# A nanobody against a bacterial cupin domain-containing protein

The starting design was a 113-residue nanobody that sat against strands and loops of a bacterial cupin domain-containing protein.

Target sequence: MLERIDTPRTDKPWGYELLIAKTEVYVGKVLHVTAGQTLSLQYHERKDETIYLHHGEAVMVYHDDNGKPGECAMKPGDSFHIPPHSVHRLVAVGDCDFFEVSTPQLDDVVRLQDQYGRQGTVAP

Starting design: DVQLQASGGGSVQAGGSLRLSCVASQNLDDFVWVGWYRQVPGSQRERVALIVFSYKSYAGSVEGRFTISRDNAKNSIYLQMNNLKPEDSAVYYCRAQGNNSYWGQGTQVTVSS

The two are predicted to dock like this:
């Protein structure tokens, strides 16, 4: 049966999230990140996700297979697949809207660096 | 404790050039990104340019005229400003973003018609 659902909002230090889909097998979110904000340098133990930039200008910071840091510019329409254990960080150059689709592990984050004091935690 | 010291401002006629410098008290690789902002009285600071690793981004109003660069050996960030216009007049601030946001003291740029 078709069901109308709410899209719960969670405020974050860098903007907010909208949870637009959650089932036993997948999750969908909108991430709104304000200009100049820098998300945590982090990885996931089990969560497998793809991040898509819908609006804005951003940089994906990552570690390559040898653990060396790298970066990739993101423009609207760009996507990155982020499998488990891949170290990544989003940097918003302008105001950004990202779409995240993932497996359903919502609290699966290991923060290595965080400009908001959440390093080593799962706090929102 | 991170300190940023900005310099290179001054007065110049429209069409002229200035080069701003900002010296950090530590290695620039300790930061996620570095950049330049500017502010006129009564307005919010606005982004002029930034560098994330090797990626450079510019505000549309300065693209093609301004160039941001960095010299890690000197812990320095630069803004080369060419073809200056009166609307470029502002206090220019360097910024470094790591675990915290650090700002320089600002340097005044004044462009006369």
């Amino acid at each position: 049966m078709l069901e109308r659902i709410d899209t719960p909002r969670t405020d974050k230090p860098w903007g907010y999230e909208l949870l637009i889909a959650k089932t036993e097998v997948y999750v969908g979110k909108v991430l709104h990140v304000t200009a100049g904000q820098t998300l945590s340098l982090q990885y996931h133990e089990r969560k497998d996700e793809t991040i898509y930039l819908h609006h804005g200008e951003a940089v994906m910071v990552y570690h390559d297979d040898n653990g060396k840091p790298g970066e990739c510019a993101m423009k609207p329409g760009d996507s990155f697949h982020i499998p488990p254990h891949s170290v990544h960080r989003l940097v918003a150059v302008g105001d950004c809207d990202f779409f995240e689709v993932s497996t359903p592990q919502l609290d699966d984050v290991v923060r290595l660096q965080d400009q908001y004091g959440r390093q080593g935690t799962v706090a929102p | 404790d991170v300190q940023l010291q900005a310099s290179g401002g001054g007065s110049v006629q429209a069409g002229g050039s200035l080069r701003l410098s900002c010296v950090a008290s530590q290695n620039l690789d300790d930061f996620v990104w570095v950049g330049w902002y500017r502010q006129v009285p009564g307005s919010q600071r606005e982004r002029v340019a930034l560098i994330v690793f090797s990626y450079k981004s510019y505000a549309g109003s300065v693209e093609g005229r301004f160039t941001i660069s960095r010299d890690n050996a000197k812990n320095s960030i630069y803004l080369q400003m060419n073809n200056l216009k009166p609307e470029d007049s502002a206090v220019y601030y360097c910024r470094a973003q790591g675990n915290n946001s650090y700002w320089g003291q600002g340097t005044q740029v004044t462009v006369s018609s």

All interfaces here were computer models, and effects on binding were predicted from them rather than measured. Numbering runs sequentially along each chain, without an antibody scheme, and mutations always refer to the binder.

In CDR2, Val52, Phe53 and Tyr55 covered target Val59, Val61, Pro69, Glu71 and Ala73. Ser54 hydrogen-bonded to target Glu71, and Tyr55 and Ser57 to target Glu57. Leu50 and framework Arg47 leaned on target Val93. In CDR1, Val32 and Trp33 met target Gly36, Thr38 and Arg89, while CDR3's Gln97 hydrogen-bonded to target Gln115. This was the first template, meaning the best design so far, on which new mutations were made.

## Ser57Ala and Asn99Gln

Ser57Ala with Asn99Gln was predicted to reduce affinity. The binder could not be placed reliably, so its new contacts were unknown. Alanine lacks the hydroxyl that had bonded to target Glu57, a plausible cost, whereas Asn99 had only grazed the target.

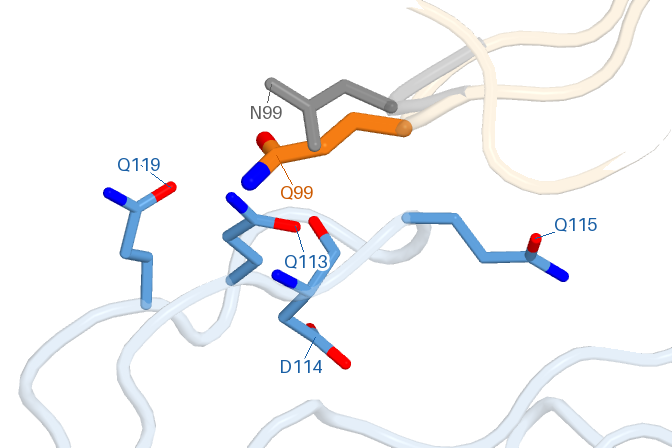
Asn99Gln, laid onto the template's pose near target Gln113, Asp114, Gln115 and Gln119, with the old side chain gray, the new one orange and target residues blue. Only one of the repeated predictions is pictured each time, with dashes for its possible hydrogen bonds; a bond that most other predictions lack is treated as absent in the text.

## Phe53Met and Tyr55Trp

Next came Phe53Met and Tyr55Trp, and predicted affinity worsened. Methionine kept the phenylalanine's contacts and added target Gly70. Tryptophan reached target Glu71 and Val93 but lost the tyrosine's hydrogen bond to target Glu57, which may have outweighed the extra packing.

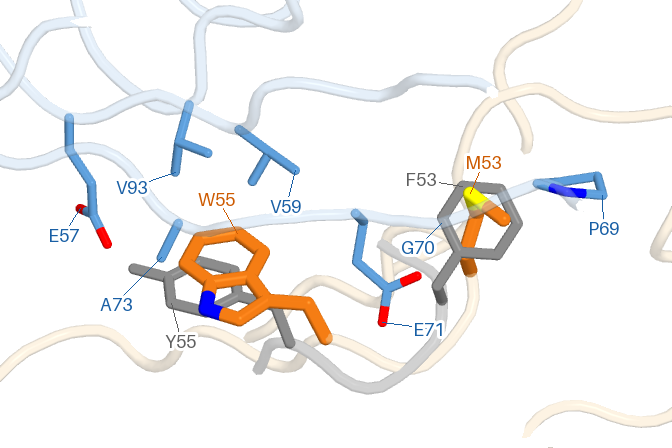
Tyr55Trp and Phe53Met among target Glu57, Val59, Pro69, Gly70, Glu71, Ala73 and Val93.

## Leu50Phe and Phe53Lys

Leu50Phe and Phe53Lys gave a binder modelled as far looser than the template, with no dependable pose. A charge beside nonpolar target Val61 and Pro69 could have been costly, as could a bulky ring against target Val93.

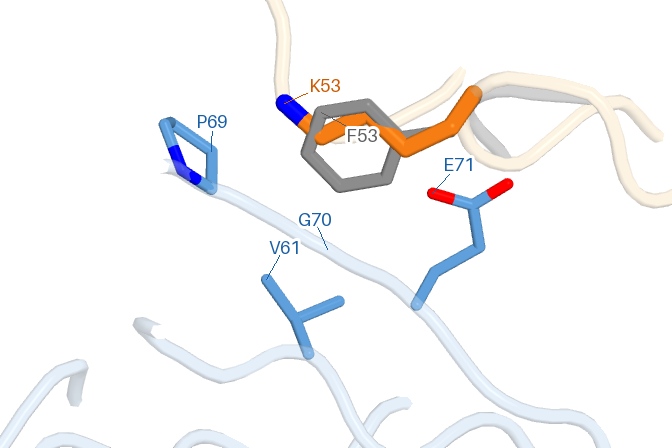
Phe53Lys with target Val61, Pro69, Gly70 and Glu71.

## Phe53Thr and Asn99Asp

With Phe53Thr and Asn99Asp, binding was expected to increase, and this design became the template. Threonine gave up target Val61 and Pro69 but hydrogen-bonded to target Glu71, which also gained a backbone hydrogen bond with binder Tyr55. Asp99, like the asparagine, only skimmed the target. The new bonds may have helped, though neither mutation was tested alone.

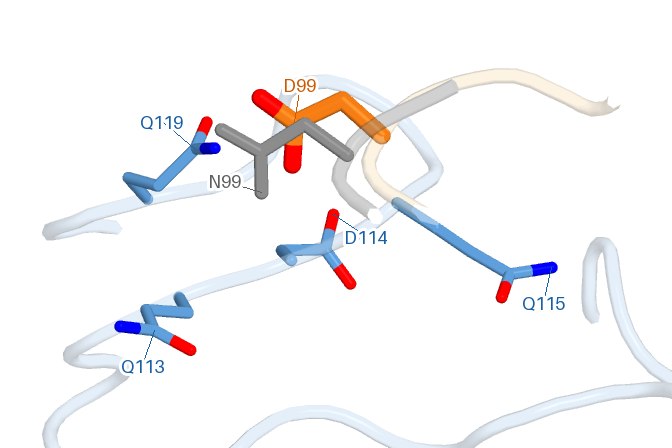
Asn99Asp near target Gln113, Asp114, Gln115 and Gln119.

## Trp33Ile and Tyr55Val

Trp33Ile with Tyr55Val was computed to reduce affinity greatly, and no convincing pose emerged. Trp33 had hydrogen-bonded to the backbone of target Gly36, and Tyr55 to target Glu57 while covering Val59 and Ala73. Smaller aliphatic side chains can make neither bond, which probably contributed.

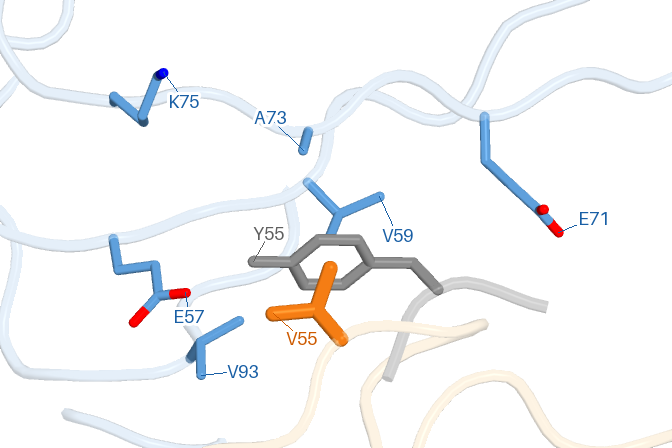
Tyr55Val with target Glu57, Val59, Glu71 and Ala73.

## Thr53Met and Ser54Ala

Thr53Met and Ser54Ala followed, and predicted affinity improved. Methionine traded threonine's hydrogen bond for contact along target Val61, Pro69, Gly70 and Glu71. Ala54 kept its backbone bond to that glutamate, although the serine's side-chain bond and Tyr55's backbone bond disappeared. Nonpolar coverage seemed worth more here than those polar links. Both mutations were carried forward.

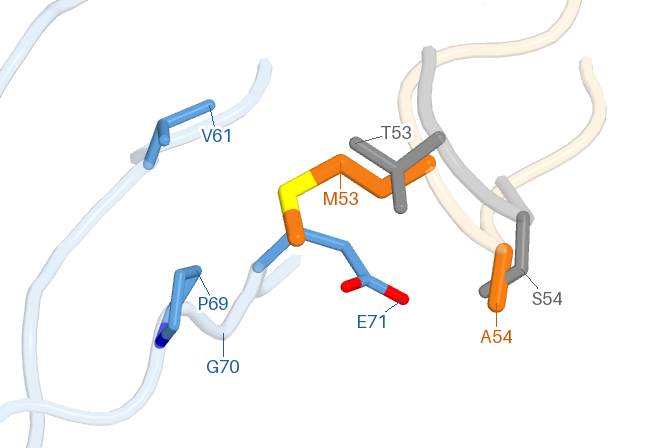
Thr53Met and Ser54Ala against target Val61, Pro69, Gly70 and Glu71.

## Met53Phe and Arg95Tyr

Met53Phe and Arg95Tyr yielded a far looser predicted binder. Phenylalanine left target Pro69 and Gly70 for Val59, and neither residue at binder position 95 held a steady contact. The pose shifted: binder Trp33 gained contacts, but Val32 came off target Thr38 and Arg89, and Arg47 off target Val93. The rigid ring may have fitted less well than flexible methionine.

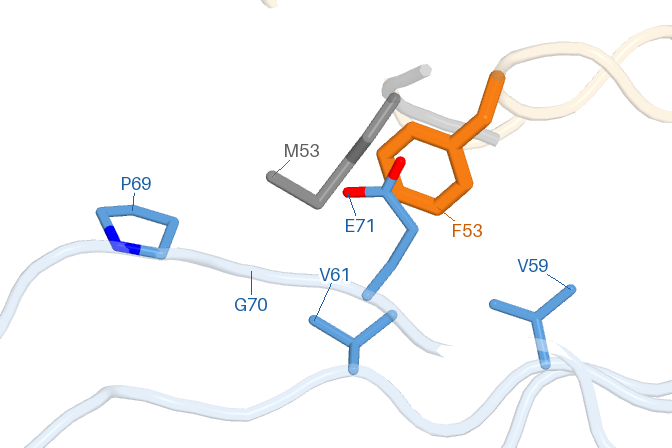
Met53Phe beside target Val59, Val61, Pro69, Gly70 and Glu71.

## Trp33Leu and Gln97Ala

Once Trp33Leu and Gln97Ala were introduced, binding was expected to rise. Leucine rested on target Thr38, where tryptophan had engaged Gly36, and binder position 97 stayed marginal. The nanobody resettled, bringing Val32 onto target Val91, Arg95 into a hydrogen bond with the backbone of target Gly36, and the Gly98 backbone into one with target Thr38. Trimming the side chains plausibly allowed this seating, and the design became the template.

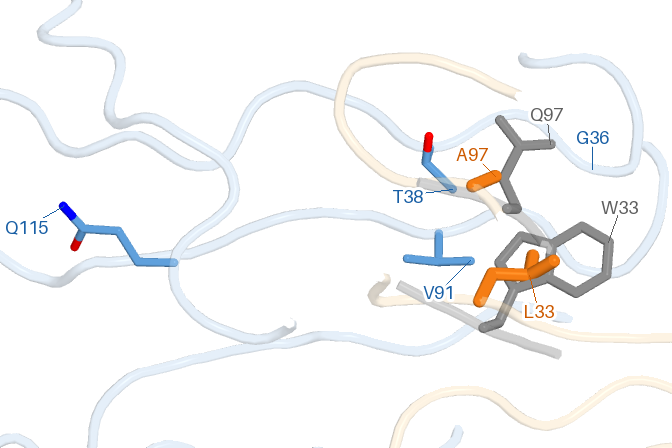
Trp33Leu and Gln97Ala with target Gly36, Thr38, Val91 and Gln115.

## Gly98Ala and Asp99Thr

Gly98Ala with Asp99Thr was an affinity-reducing change in the predictions. In the template, Asp99 now formed a salt bridge with target Arg89 and bonded to the backbone of target Asp114. Threonine removed the like-charge pairing with Asp114, but lost that backbone bond and offered Arg89 only a hydrogen bond, apparently a poor exchange. Ala98 preserved the backbone bond to target Thr38.

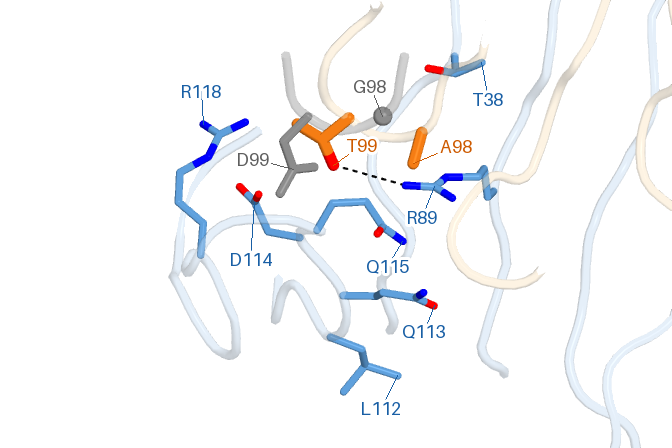
Asp99Thr and Gly98Ala near target Thr38, Arg89 and Asp114.

## Leu33Trp and Met53Phe

Leu33Trp and Met53Phe restored two starting residues, and computed affinity worsened sharply. Tryptophan returned to target Gly36 and hydrogen-bonded to Thr38, while phenylalanine lost methionine's contacts with target Val61, Gly70 and Tyr116. The binder moved, undoing the recent gains at Val32, Arg95 and Gly98, which suggested that this seating could not accommodate both aromatics.

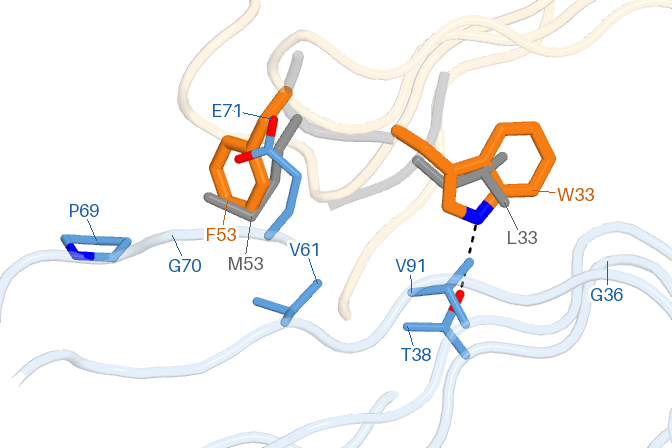
Met53Phe and Leu33Trp with target Gly36, Thr38, Val61, Pro69 and Glu71.

## Leu50Val and Val52Phe

Leu50Val and Val52Phe produced a binder predicted to be much looser, and its placement was uncertain. Val52 had nestled against target Val59 and Val91, where a phenyl ring probably lacked room. Leu50 had only brushed target Val93, though shortening it may also have mattered.

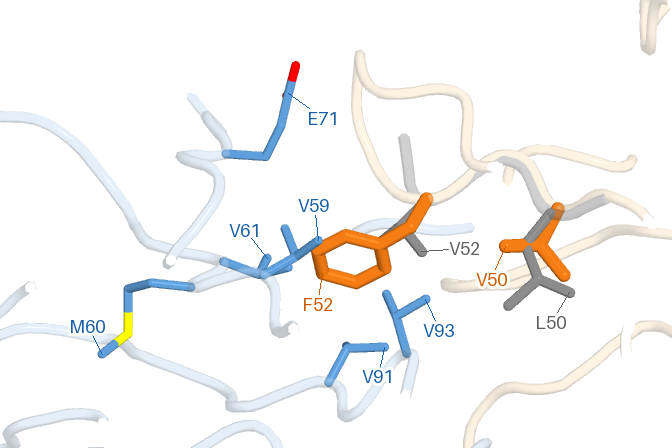
Val52Phe and Leu50Val, laid onto the template's pose near target Val59, Val61, Val91 and Val93.

## Asp30Asn and Met53Tyr

With Asp30Asn and Met53Tyr, binding was expected to fall steeply. Asn30 lay against target Gln115 and Tyr116, losing the aspartate's main-chain bond to target Gly117. Tyrosine kept target Val61 and Glu71 but lost Pro69, Gly70 and Tyr116, again suggesting that a ring followed this surface poorly.

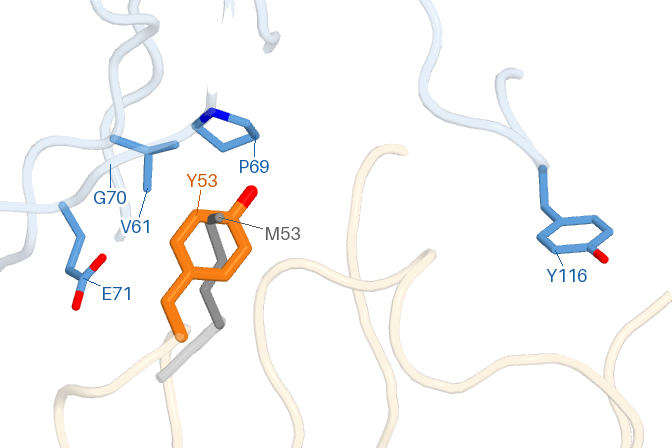
Met53Tyr against target Val61, Pro69, Gly70, Glu71 and Tyr116.

## Asp29Gln and Asp30Asn

Asp29Gln with Asp30Asn was predicted to be roughly neutral for affinity, so the template stood. Gln29 lost a faint contact with target Tyr116, and Asn30 exchanged the bond to target Gly117 for one to Gln115. This tolerance pointed to Met53Tyr as the likelier liability in the previous design.

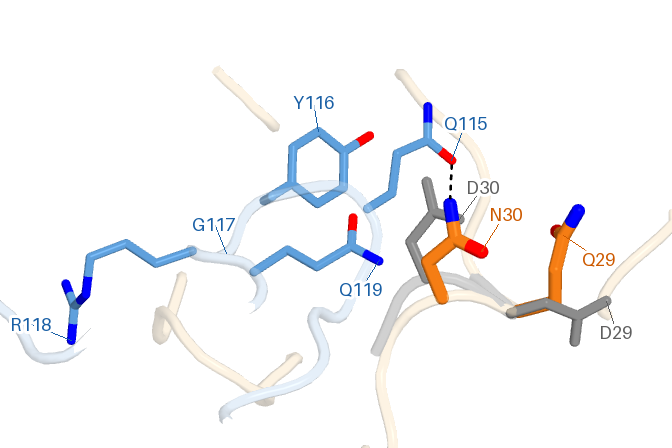
Asp30Asn and Asp29Gln beside target Gln115 through Gln119.

## Arg95Ser and Gly98Tyr

Arg95Ser and Gly98Tyr came next, and modelled affinity worsened greatly. Serine lost arginine's bond to target Gly36. Tyrosine kept the backbone bond to target Thr38 and added contacts with target Arg89, Asp114 and Arg118. As the pose shifted, binder Leu33 gained contacts and Arg47 formed a salt bridge with target Glu57, but Asp99 no longer rested against target Asp114. The gains apparently could not offset the disturbance to CDR3.

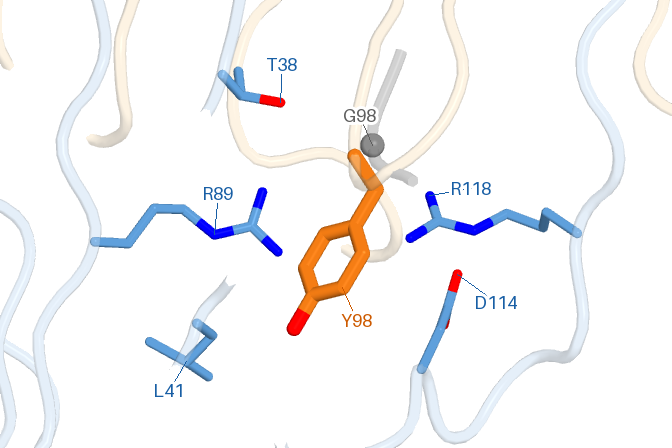
Gly98Tyr among target Thr38, Leu41, Arg89, Asp114 and Arg118.

## Arg95Lys and Gly98Arg

Arg95Lys and Gly98Arg made a binder computed to be looser than the template. Lysine preserved the bond to target Gly36, but Arg98 lost glycine's backbone bond to target Thr38 and scarcely engaged the surface. That loss, or positive charge near target Arg89, may have been responsible.

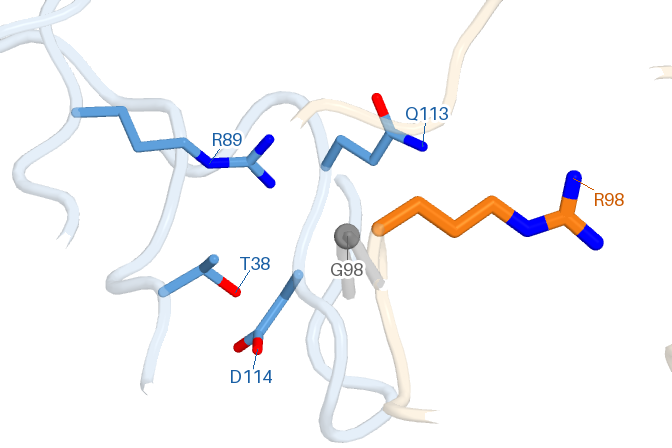
Gly98Arg near target Thr38, Arg89, Gln113 and Asp114.

## Asn27Asp and Leu50Met

After Asn27Asp and Leu50Met, binding was expected to decrease. Binder position 27 had no lasting contact before or after, and methionine met target Val93 more fully than leucine had. The contacts did not explain the decline.

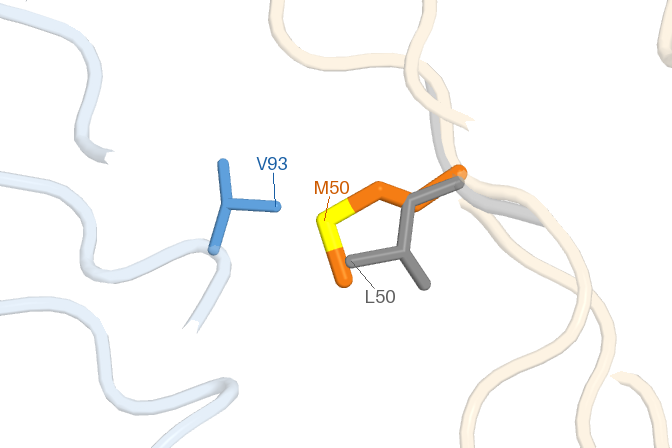
Leu50Met beside target Val93.

## Asn27Trp and Phe31Gln

Asn27Trp with Phe31Gln was predicted to lower affinity. Trp27 just reached target Gln115. Whereas Phe31 had grazed target Gly117, glutamine met target Val61 and Pro69 and hydrogen-bonded to His63 and, through the backbone, Arg89. The accompanying shift gave binder Leu33 new contacts but pulled Val32 off target Thr38, Arg89 and Val91, possibly the greater cost.

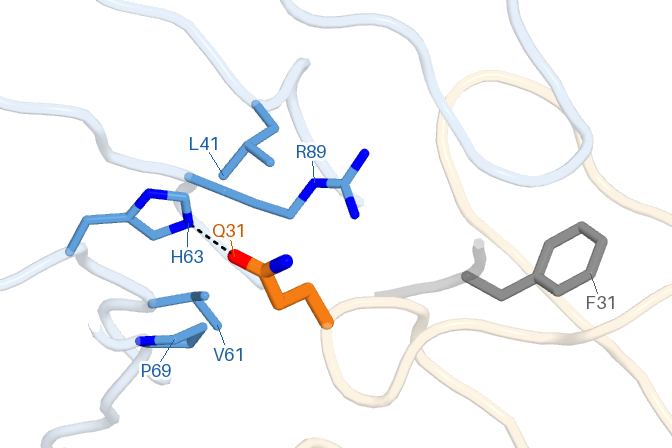
Phe31Gln, with the old binder laid onto the new pose, near target Leu41, Val61, His63, Pro69 and Arg89.

## The final design

The best design was the template established by Trp33Leu and Gln97Ala. Relative to the start it carried Trp33Leu, Phe53Met, Ser54Ala, Gln97Ala and Asn99Asp, and it was predicted to bind far better, with a confidently modelled interface.

Final sequence: DVQLQASGGGSVQAGGSLRLSCVASQNLDDFVLVGWYRQVPGSQRERVALIVMAYKSYAGSVEGRFTISRDNAKNSIYLQMNNLKPEDSAVYYCRAAGDNSYWGQGTQVTVSS

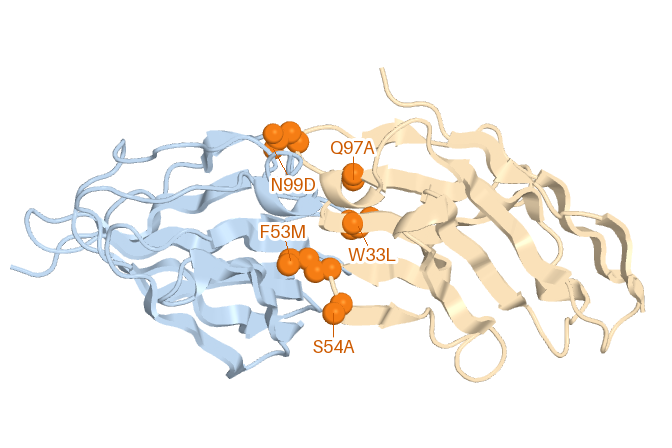
The final complex, with the target pale blue, the binder pale orange and side chains that differ from the start as orange spheres.

## What the predictions favored

Because mutations came in pairs, preferences at single positions remained inferences. In CDR2, the predictions favored compact Val52 against target Val59 and Val91, and flexible, nonpolar Met53 along target Val61, Pro69 to Glu71, and Tyr116. Alanine sufficed at binder position 54, where the backbone bonded to target Glu71, while the hydroxyls of Tyr55 and Ser57 suited target Glu57.

In CDR1 and CDR3, they favored aliphatic Val32 and Leu33 around target Thr38, together with a small residue at binder position 97. That seating let a long hydrogen-bond donor, Arg95, reach target Gly36, the Gly98 backbone meet target Thr38, and acidic Asp99 pair with target Arg89.

Predicted binding fell in designs that put aromatics at binder positions 52 or 53, put lysine at 53, enlarged Gly98, or removed either hydroxyl facing target Glu57. Added contacts did not rescue designs that dislodged Val32 or disturbed the CDR3 bonds.